The target is an FAD-binding oxidoreductase from Pseudomonadota.

Target sequence: RLYPQPEAVSAAVCNFPTLDAAVQSVIGIIQMGVPVARVEFMDAASVRSVNLHSKLTLRETPLLVFEFHGSPAGVQEQAETVQAITAEHGGMDFEWA

Starting nanobody, numbered sequentially along the chain: QVQLVESGGGLVQAGGSLRLSCAASGRTFGISTMGWFRQAPGKEREFVAVVNRSGSSTDYAHSVKGRFTISRDNAKNTVYLQMNSLKPEDTAVYYCAVKELRDLFGDFDYWGQGTQVTVSS

Predicted starting complex, target first:
């Protein structure tokens, strides 16, 4: 039997004006049934620390990190859906690849 | 894998300008942050400049701020460093580096071979 394997792994990041906006985005993503492989949260102080340590230029606000697994088309669909949901809740600076 | 090739280094007199380029090839889809670092003889490698994926946000080492400008062209997977008002203390091997979005918070994932910049007095 042929066993399907994940073909693509992608990630996304998105900043939010408040912790509540980030939380509401995660709730919306779950309610829409988007099968994100992983979601991580960082508060503004952690983002500032990461910017200094890792030489990044992230906005220093609450931030979500997402990981997507699936076919190339599947990860694109997940990323686009997550982008739309985060935008509805005030998400900023969304990047995915 | 991602390969990075720097170019544009050379010998220049103090006060002069150089433009460095770094072309990325291979599996470039997931490249997020691109940047430049430098290492002078007998010194540790130091940060010079970074730019985010969209090109909208940059940061610079204090010693080069106002003199150096980083930019990128995502269609060519290339990052540039415009170096103006060069000083002898800018003499170093300059390295291009990139991060993948998946590993954004870790160390830079890929590095170039370096290009020598020598600024004579």
């Amino acid at each position: 039997r042929l066993y399907p394997q994940p073909e693509a792994v992608s990630a996304a990041v998105c900043n939010f004006p408040t912790l509540d906006a980030a939380v509401q985005s995660v709730i919306g993503i779950i309610q829409m049934g988007v099968p994100v492989a992983r979601v991580e949260f960082m508060d503004a102080a952690s983002v500032r620390s990461v910017n200094l340590h890792s030489k990044l230029t992230l906005r220093e606000t609450p931030l979500l990190v997402f990981e997507f697994h699936g076919s190339p088309a599947g990860v694109q669909e997940q990323a686009e859906t997550v982008q739309a949901i985060t935008a509805e809740h005030g998400g900023m600076d969304f990047e995915w690849a | 894998q991602v390969q990075l090739v720097e170019s544009g280094g050379g010998l220049v007199q103090a006060g002069g300008s150089l433009r460095l380029s770094c072309a990325a090839s291979g599996r470039t889809f997931g490249i997020s942050t691109m940047g430049w670092f430098r290492q002078a003889p007998g010194k540790e490698r130091e940060f010079v400049a970074v730019v985010n994926r969209s090109g909208s946000s940059t940061d610079y080492a204090h010693s080069v701020k106002g003199r150096f400008t980083i930019s990128r062209d995502n269609a060519k997977n290339t990052v540039y460093l415009q170096m103006n008002s060069l000083k002898p203390e800018d003499t170093a091997v300059y390295y291009c580096a990139v991060k993948e979005l998946r590993d954004l918070f870790g160390d830079f994932d890929y590095w170039g071979q370096g290009t020598q910049v020598t600024v004579s007095s």

None of these binders has been made or tested, so every structure and binding effect here is a prediction.

The first mutant, F29N, is predicted to strengthen binding. In the binder's CDR1 loop, F29 rests against target W96 and A97, whereas the smaller asparagine only grazes A97. Elsewhere, binder F108 gains contact with target K55, and binder R102 loses its salt bridge to target E67. These contacts offer no clear reason for the gain, but the aromatic ring at position 29 appears dispensable. This mutant becomes the parent sequence.

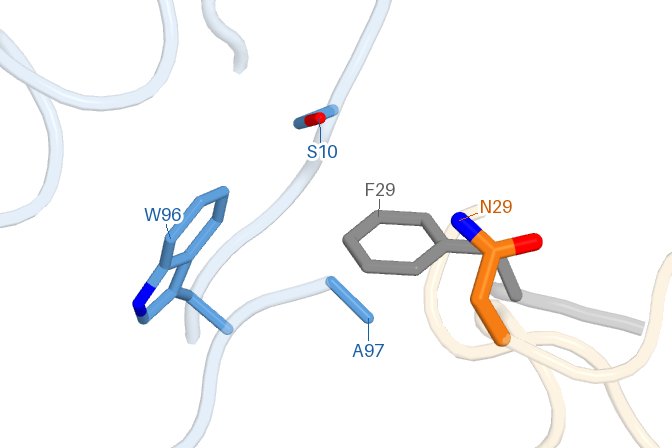
F29N near target S10, W96 and A97, with the old side chain in gray, the new one in orange and target residues in blue. Here and below, any dashes link polar atoms that lie close in one sampled model; the description keeps to bonds found in a majority of the models.

With R53S/L101V/D109A, predicted binding is improved. In CDR2, R53 lies against target E95, and the serine replacing it forms a hydrogen bond to that residue. In CDR3, V101 keeps the leucine's contacts with target E95, W96 and A97 but lets go of A11 and V13, while binder L104 and F105 now reach V13. Position 109 has no lasting target contact before or after. A short hydroxyl side chain may suit the glutamate, though this mutant cannot show which change matters. All three carry forward into the parent sequence.

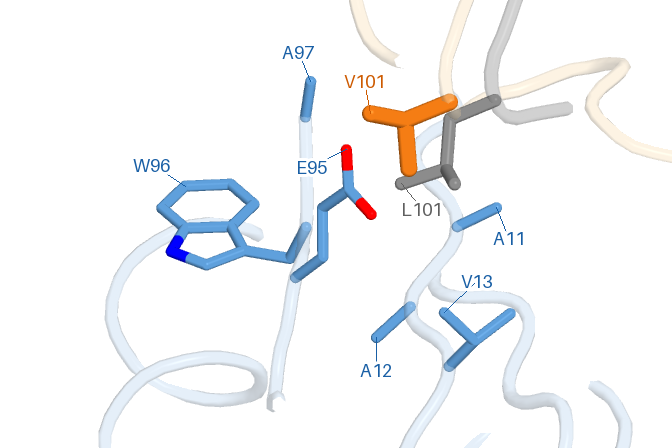
L101V between target A11 to V13 and E95 to A97.

R102L is predicted to weaken binding. The arginine forms a hydrogen bond to the backbone of target V9, which leucine trades for contacts with target S10, A11 and A97. Binder F105 also loses target V13 and M42, although CDR2 picks up contacts with target T57 and D93. This edge of the site may prefer a polar side chain, or the cost may come from the shift around F105. The parent sequence keeps R102.

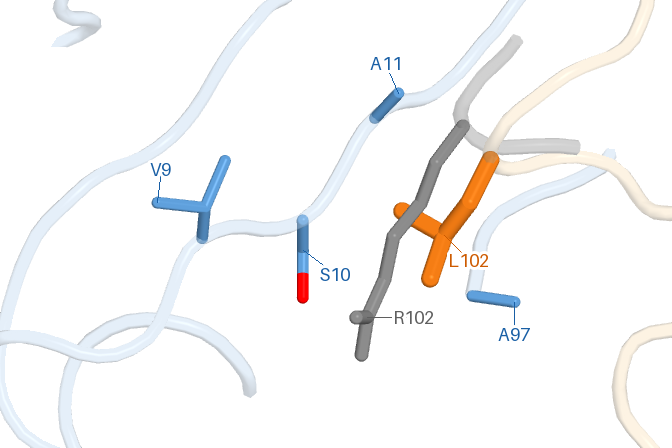
R102L beside target V9, S10, A11 and A97.

V50T/L104F/F105L is predicted to destabilize the complex severely. In the parent sequence, binder F105 sits in a hydrophobic pocket formed by target V13, M42, V50, L56, L63 and V65. Binder L104 covers target V13 and L56, and the binder's own V50 meets target K55. The mutant cannot be placed reliably on the target, so its contacts are unknown. Swapping leucine and phenylalanine preserves their combined hydrophobicity, which hints that shape matters, but V50T could also be responsible.

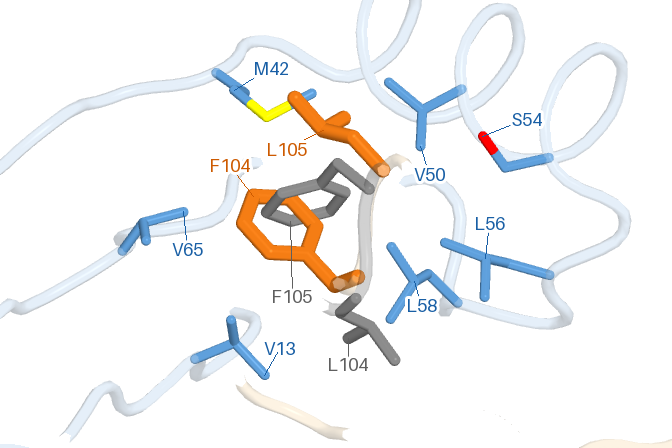
F105L and L104F among target V13, M42, V50, L56 and V65.

S32R/V50T/F105Y underperforms by a wide margin in silico. It replaces the serine that hydrogen-bonds to target E95, puts a polar group beside target K55 and adds a hydroxyl to the ring in the pocket. No dependable binding geometry emerges. Burying a hydroxyl without a partner is generally costly, making F105Y a plausible cause, though it is not isolated here.

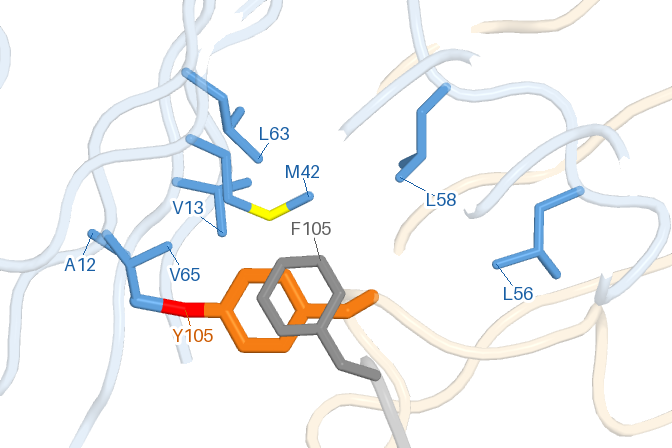
F105Y among target V13, M42, L56, L63 and V65.

For N52V/S57R/F108R, predicted binding is sharply reduced. In the parent sequence, binder N52 brushes target T57, binder S57 hydrogen-bonds to it, and binder F108 leans on target K55. The mutant's position on the target is uncertain. An arginine at 57 may be too bulky, and one at 108 may be repelled by the lysine.

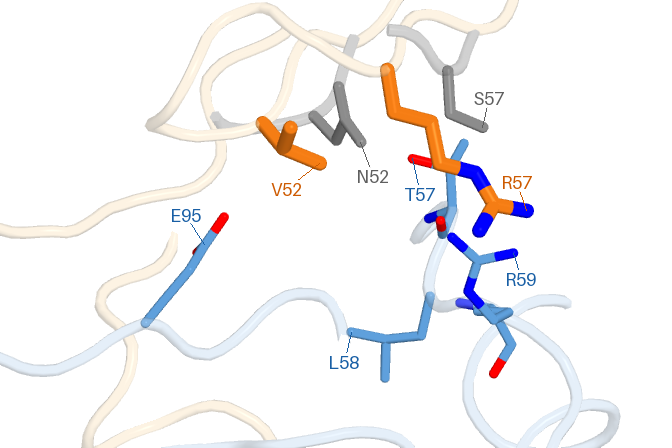
S57R and N52V near target T57, L58, R59 and E95.

V101L, which restores the starting residue, is predicted to be harmless, leaving binding about the same. Leucine reaches target A11 and V13 again while holding E95, W96 and A97. In exchange, binder L104 and F105 lose V13, and binder R102 loses its hydrogen bond to target V9. The gains and losses may cancel, and the result suggests that the earlier triple change owed its benefit mainly to R53S, D109A or both. The parent sequence retains V101.

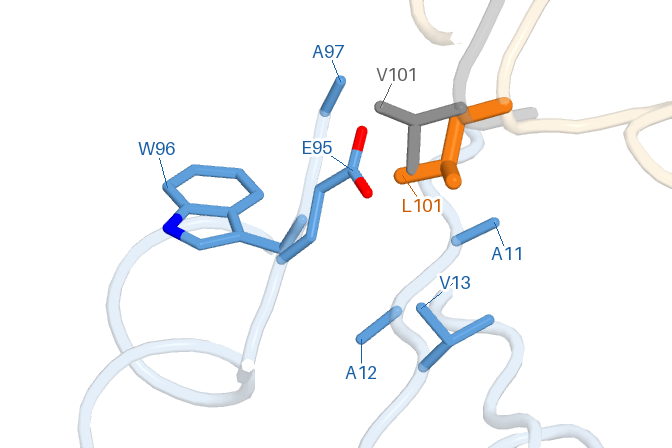
V101L alongside target A11, V13, E95, W96 and A97.

S57H/R102Q/F105H is predicted to weaken binding greatly. It replaces the residues that hydrogen-bond to target T57 and V9, and offers the hydrophobic pocket a smaller, more polar ring. Any of these could contribute, and the modelled complex is too uncertain to tell them apart.

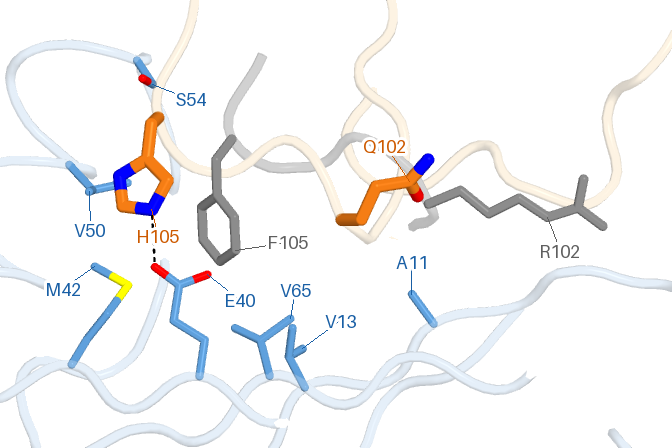
F105H and R102Q near target A11, V13, M42, V50 and V65.

N52R is predicted to be very harmful. Where the asparagine only skims target T57, the arginine lies against target L58, hydrogen-bonds to the D93 backbone and forms a salt bridge with E95. That looks attractive locally, but binder V50 loses target K55, and binder F105 loses target V13 and L63. One reading is that accommodating the long side chain disturbs the fit elsewhere. New polar contacts must also repay the cost of shedding water, so they do not guarantee a gain.

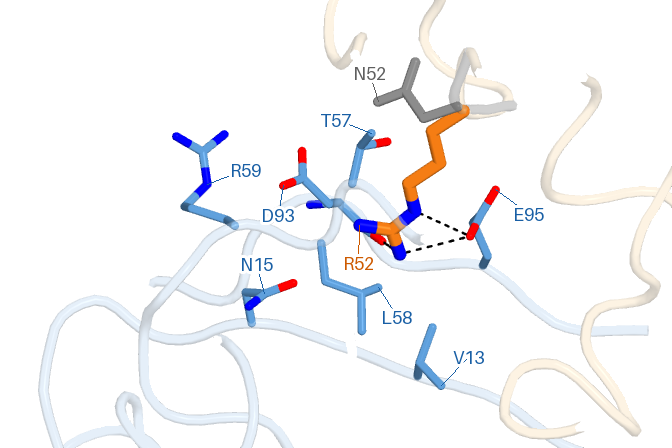
N52R near target T57, L58, D93 and E95.

G30A/T33I/S57N markedly underperforms the parent sequence in silico. Binder position 30 remains in glancing contact with target A97. T33 sits against target L56, but isoleucine makes only faint contact with target K55, L56 and T57. Binder N57 keeps the hydrogen bond to target T57 and adds one to its backbone. Meanwhile, binder V50 shifts from target K55 to T57, and binder R102 and F105 lose target V9 and V13, respectively. Looser packing at L56 may contribute, although the three effects cannot be separated.

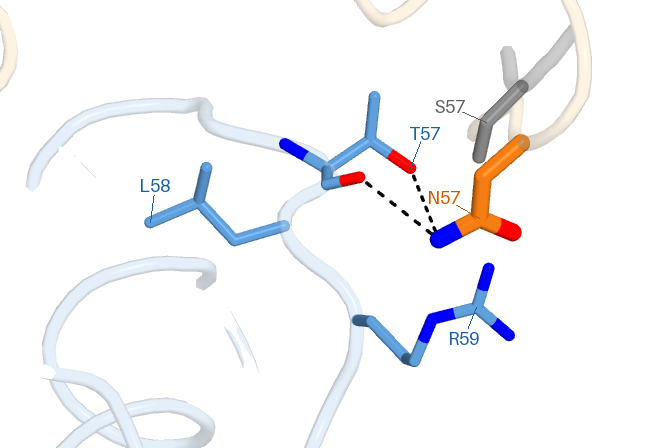
S57N beside target T57, L58 and R59.

With I31L/S57T/T58I, predicted binding is greatly reduced. Binder position 31 stays at the fringe of target E95. The new threonine keeps the serine's hydrogen bond to target T57 and adds packing and a bond to its backbone, while binder I58 turns a light touch on that same residue into a backbone hydrogen bond. However, binder V50, V101 and F105 lose target K55, A97 and V13, respectively. Drawing CDR2 toward target T57 may compromise the rest of the interface.

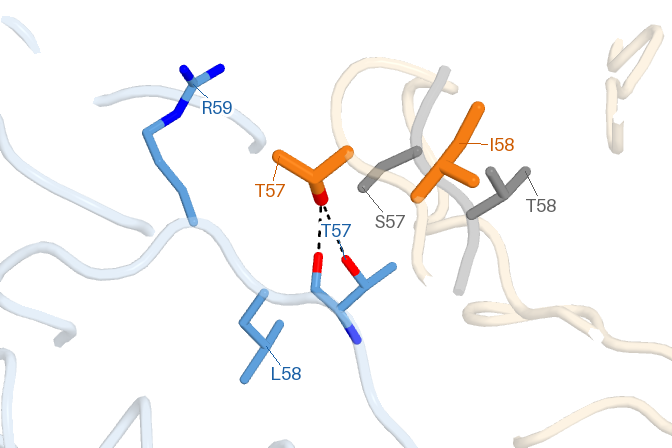
S57T and T58I beside target T57, L58 and R59.

V101L/F105E/F108Q is predicted to destabilize the complex drastically. It removes the aromatic rings that fill the pocket and flank target K55, and no trustworthy arrangement of the two proteins results. Since V101L is neutral alone, suspicion falls on the other two changes. Glutamate seems especially unsuitable at 105, where it would bury a charge among nonpolar side chains.

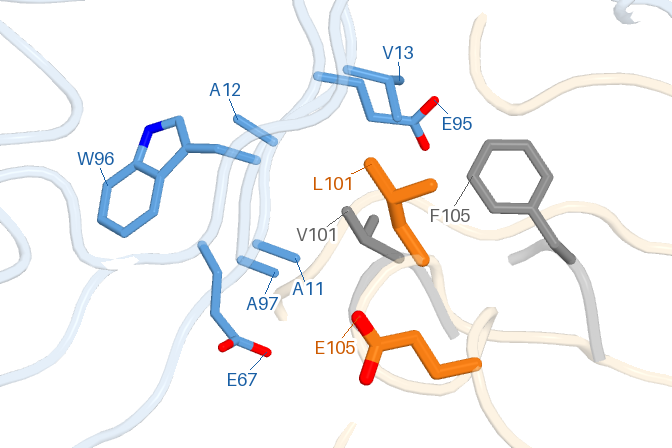
F105E and V101L laid onto the parent sequence's pose, near target A11, V13, E67 and W96.

T33S/L104E/F105N is predicted to be highly harmful. All three original residues touch target L56, and L104 and F105 also reach target V13. The mutant has no well-defined placement, but smaller or more polar side chains would probably leave this hydrophobic patch poorly covered.

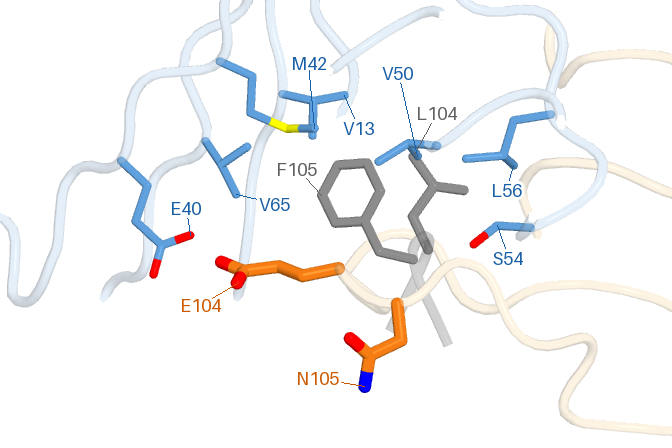
F105N and L104E laid onto the parent sequence's pose, near target V13, M42, L56 and V65.

T33A is predicted to weaken binding substantially. Threonine fits against target L56, while alanine hardly reaches it. Binder V50 and V101 also lose target K55 and A97. At target T57, the original hydrogen bond from binder S57 gives way to bonds from the backbones of N52 and S57. This single change suggests that T33 helps seat the binder against L56. Size alone may not be enough, since the larger isoleucine also meets L56 poorly in its triple mutant.

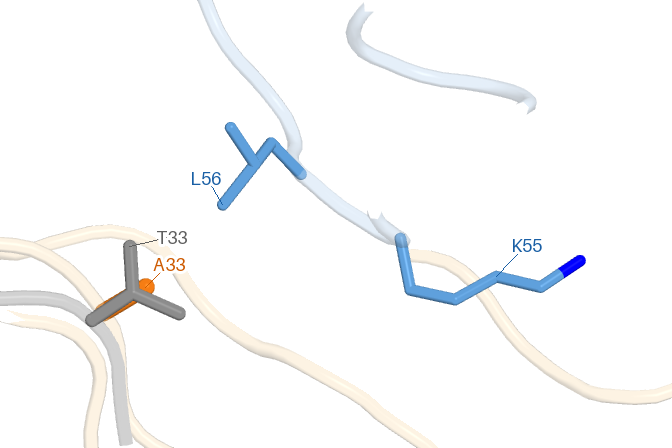
T33A next to target K55 and L56.

V50W/D59H/L104W heavily underperforms in silico. In the parent sequence, binder V50 contacts target K55, D59 lightly touches target T57, and L104 lies over target V13 and L56. Two tryptophans may overfill spaces suited to smaller aliphatic side chains, but there is no reliable model of the complex to confirm this.

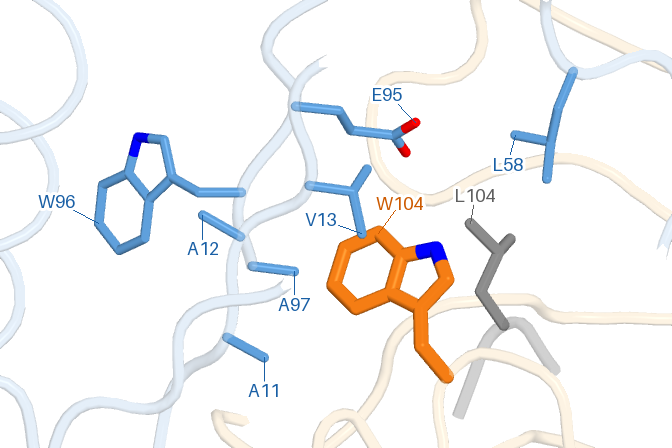
L104W near target A11, V13, L58 and W96.

For N29Y/I31L/N52Q, predicted binding is steeply reduced. The original residues make only marginal contact with target A97, E95 and T57, respectively, yet the mutant cannot be positioned with confidence. Those contacts do not explain so large an effect, although it agrees with the earlier preferences for asparagine at 29 and 52.

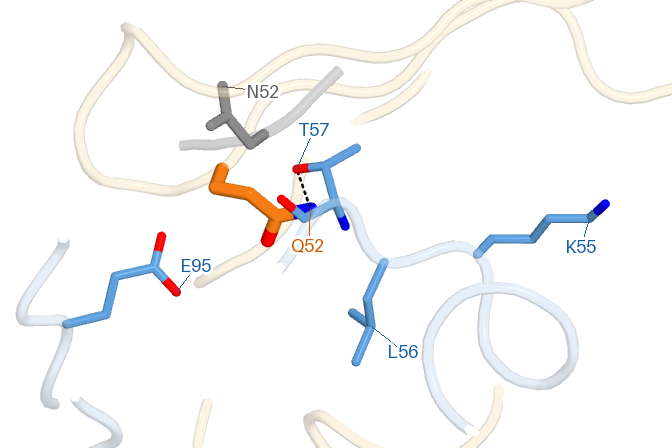
N52Q near target K55, L56, T57 and E95.

The best design overall is the starting nanobody with F29N/R53S/L101V/D109A. Its predicted binding is far better than at the start, and its interface is modelled with confidence.

Final sequence: QVQLVESGGGLVQAGGSLRLSCAASGRTNGISTMGWFRQAPGKEREFVAVVNSSGSSTDYAHSVKGRFTISRDNAKNTVYLQMNSLKPEDTAVYYCAVKEVRDLFGDFAYWGQGTQVTVSS

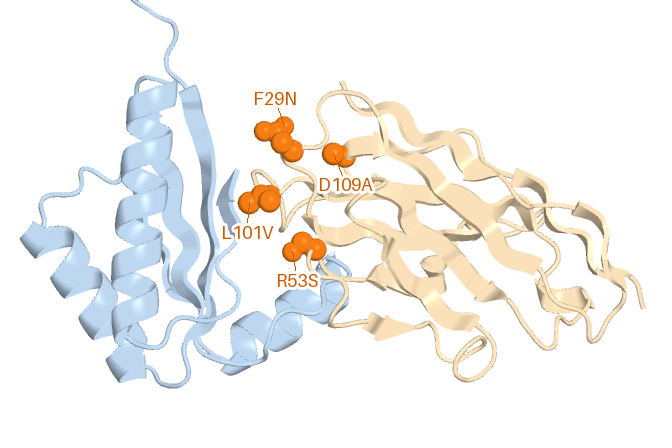
The final complex, with the target in pale blue, the binder in pale orange and side chains that differ from the start as orange spheres.

Against this target, the predictions favor a hydrophobic center supplied by CDR3. Binder F105 fills the pocket of target V13, M42, V50, L56, L63 and V65, and its backbone hydrogen-bonds to target S54. Binder L104 covers V13 and L56, and either valine or leucine at 101 suits target E95 to A97. Every mutant that replaces F105 or L104 fares far worse, though neither is ever changed alone.

Around that center, the favored design has threonine at 33 against target L56, K99 at target S54 and L56, and the nonpolar binder residues F47, V50 and F108 around target K55. Its rim is polar, with S32 and S53 bonding to target E95 and S57 to target T57. Single changes favor asparagine over phenylalanine at 29, asparagine over arginine at 52, and arginine over leucine at 102.

The predictions argue against polar or charged groups at binder positions 104 and 105, trimming T33, and adding bulk at 50, 52 or 57, although much of that evidence comes from combined changes. They also give little reward for extra CDR2 hydrogen bonds when packing elsewhere in the interface is lost.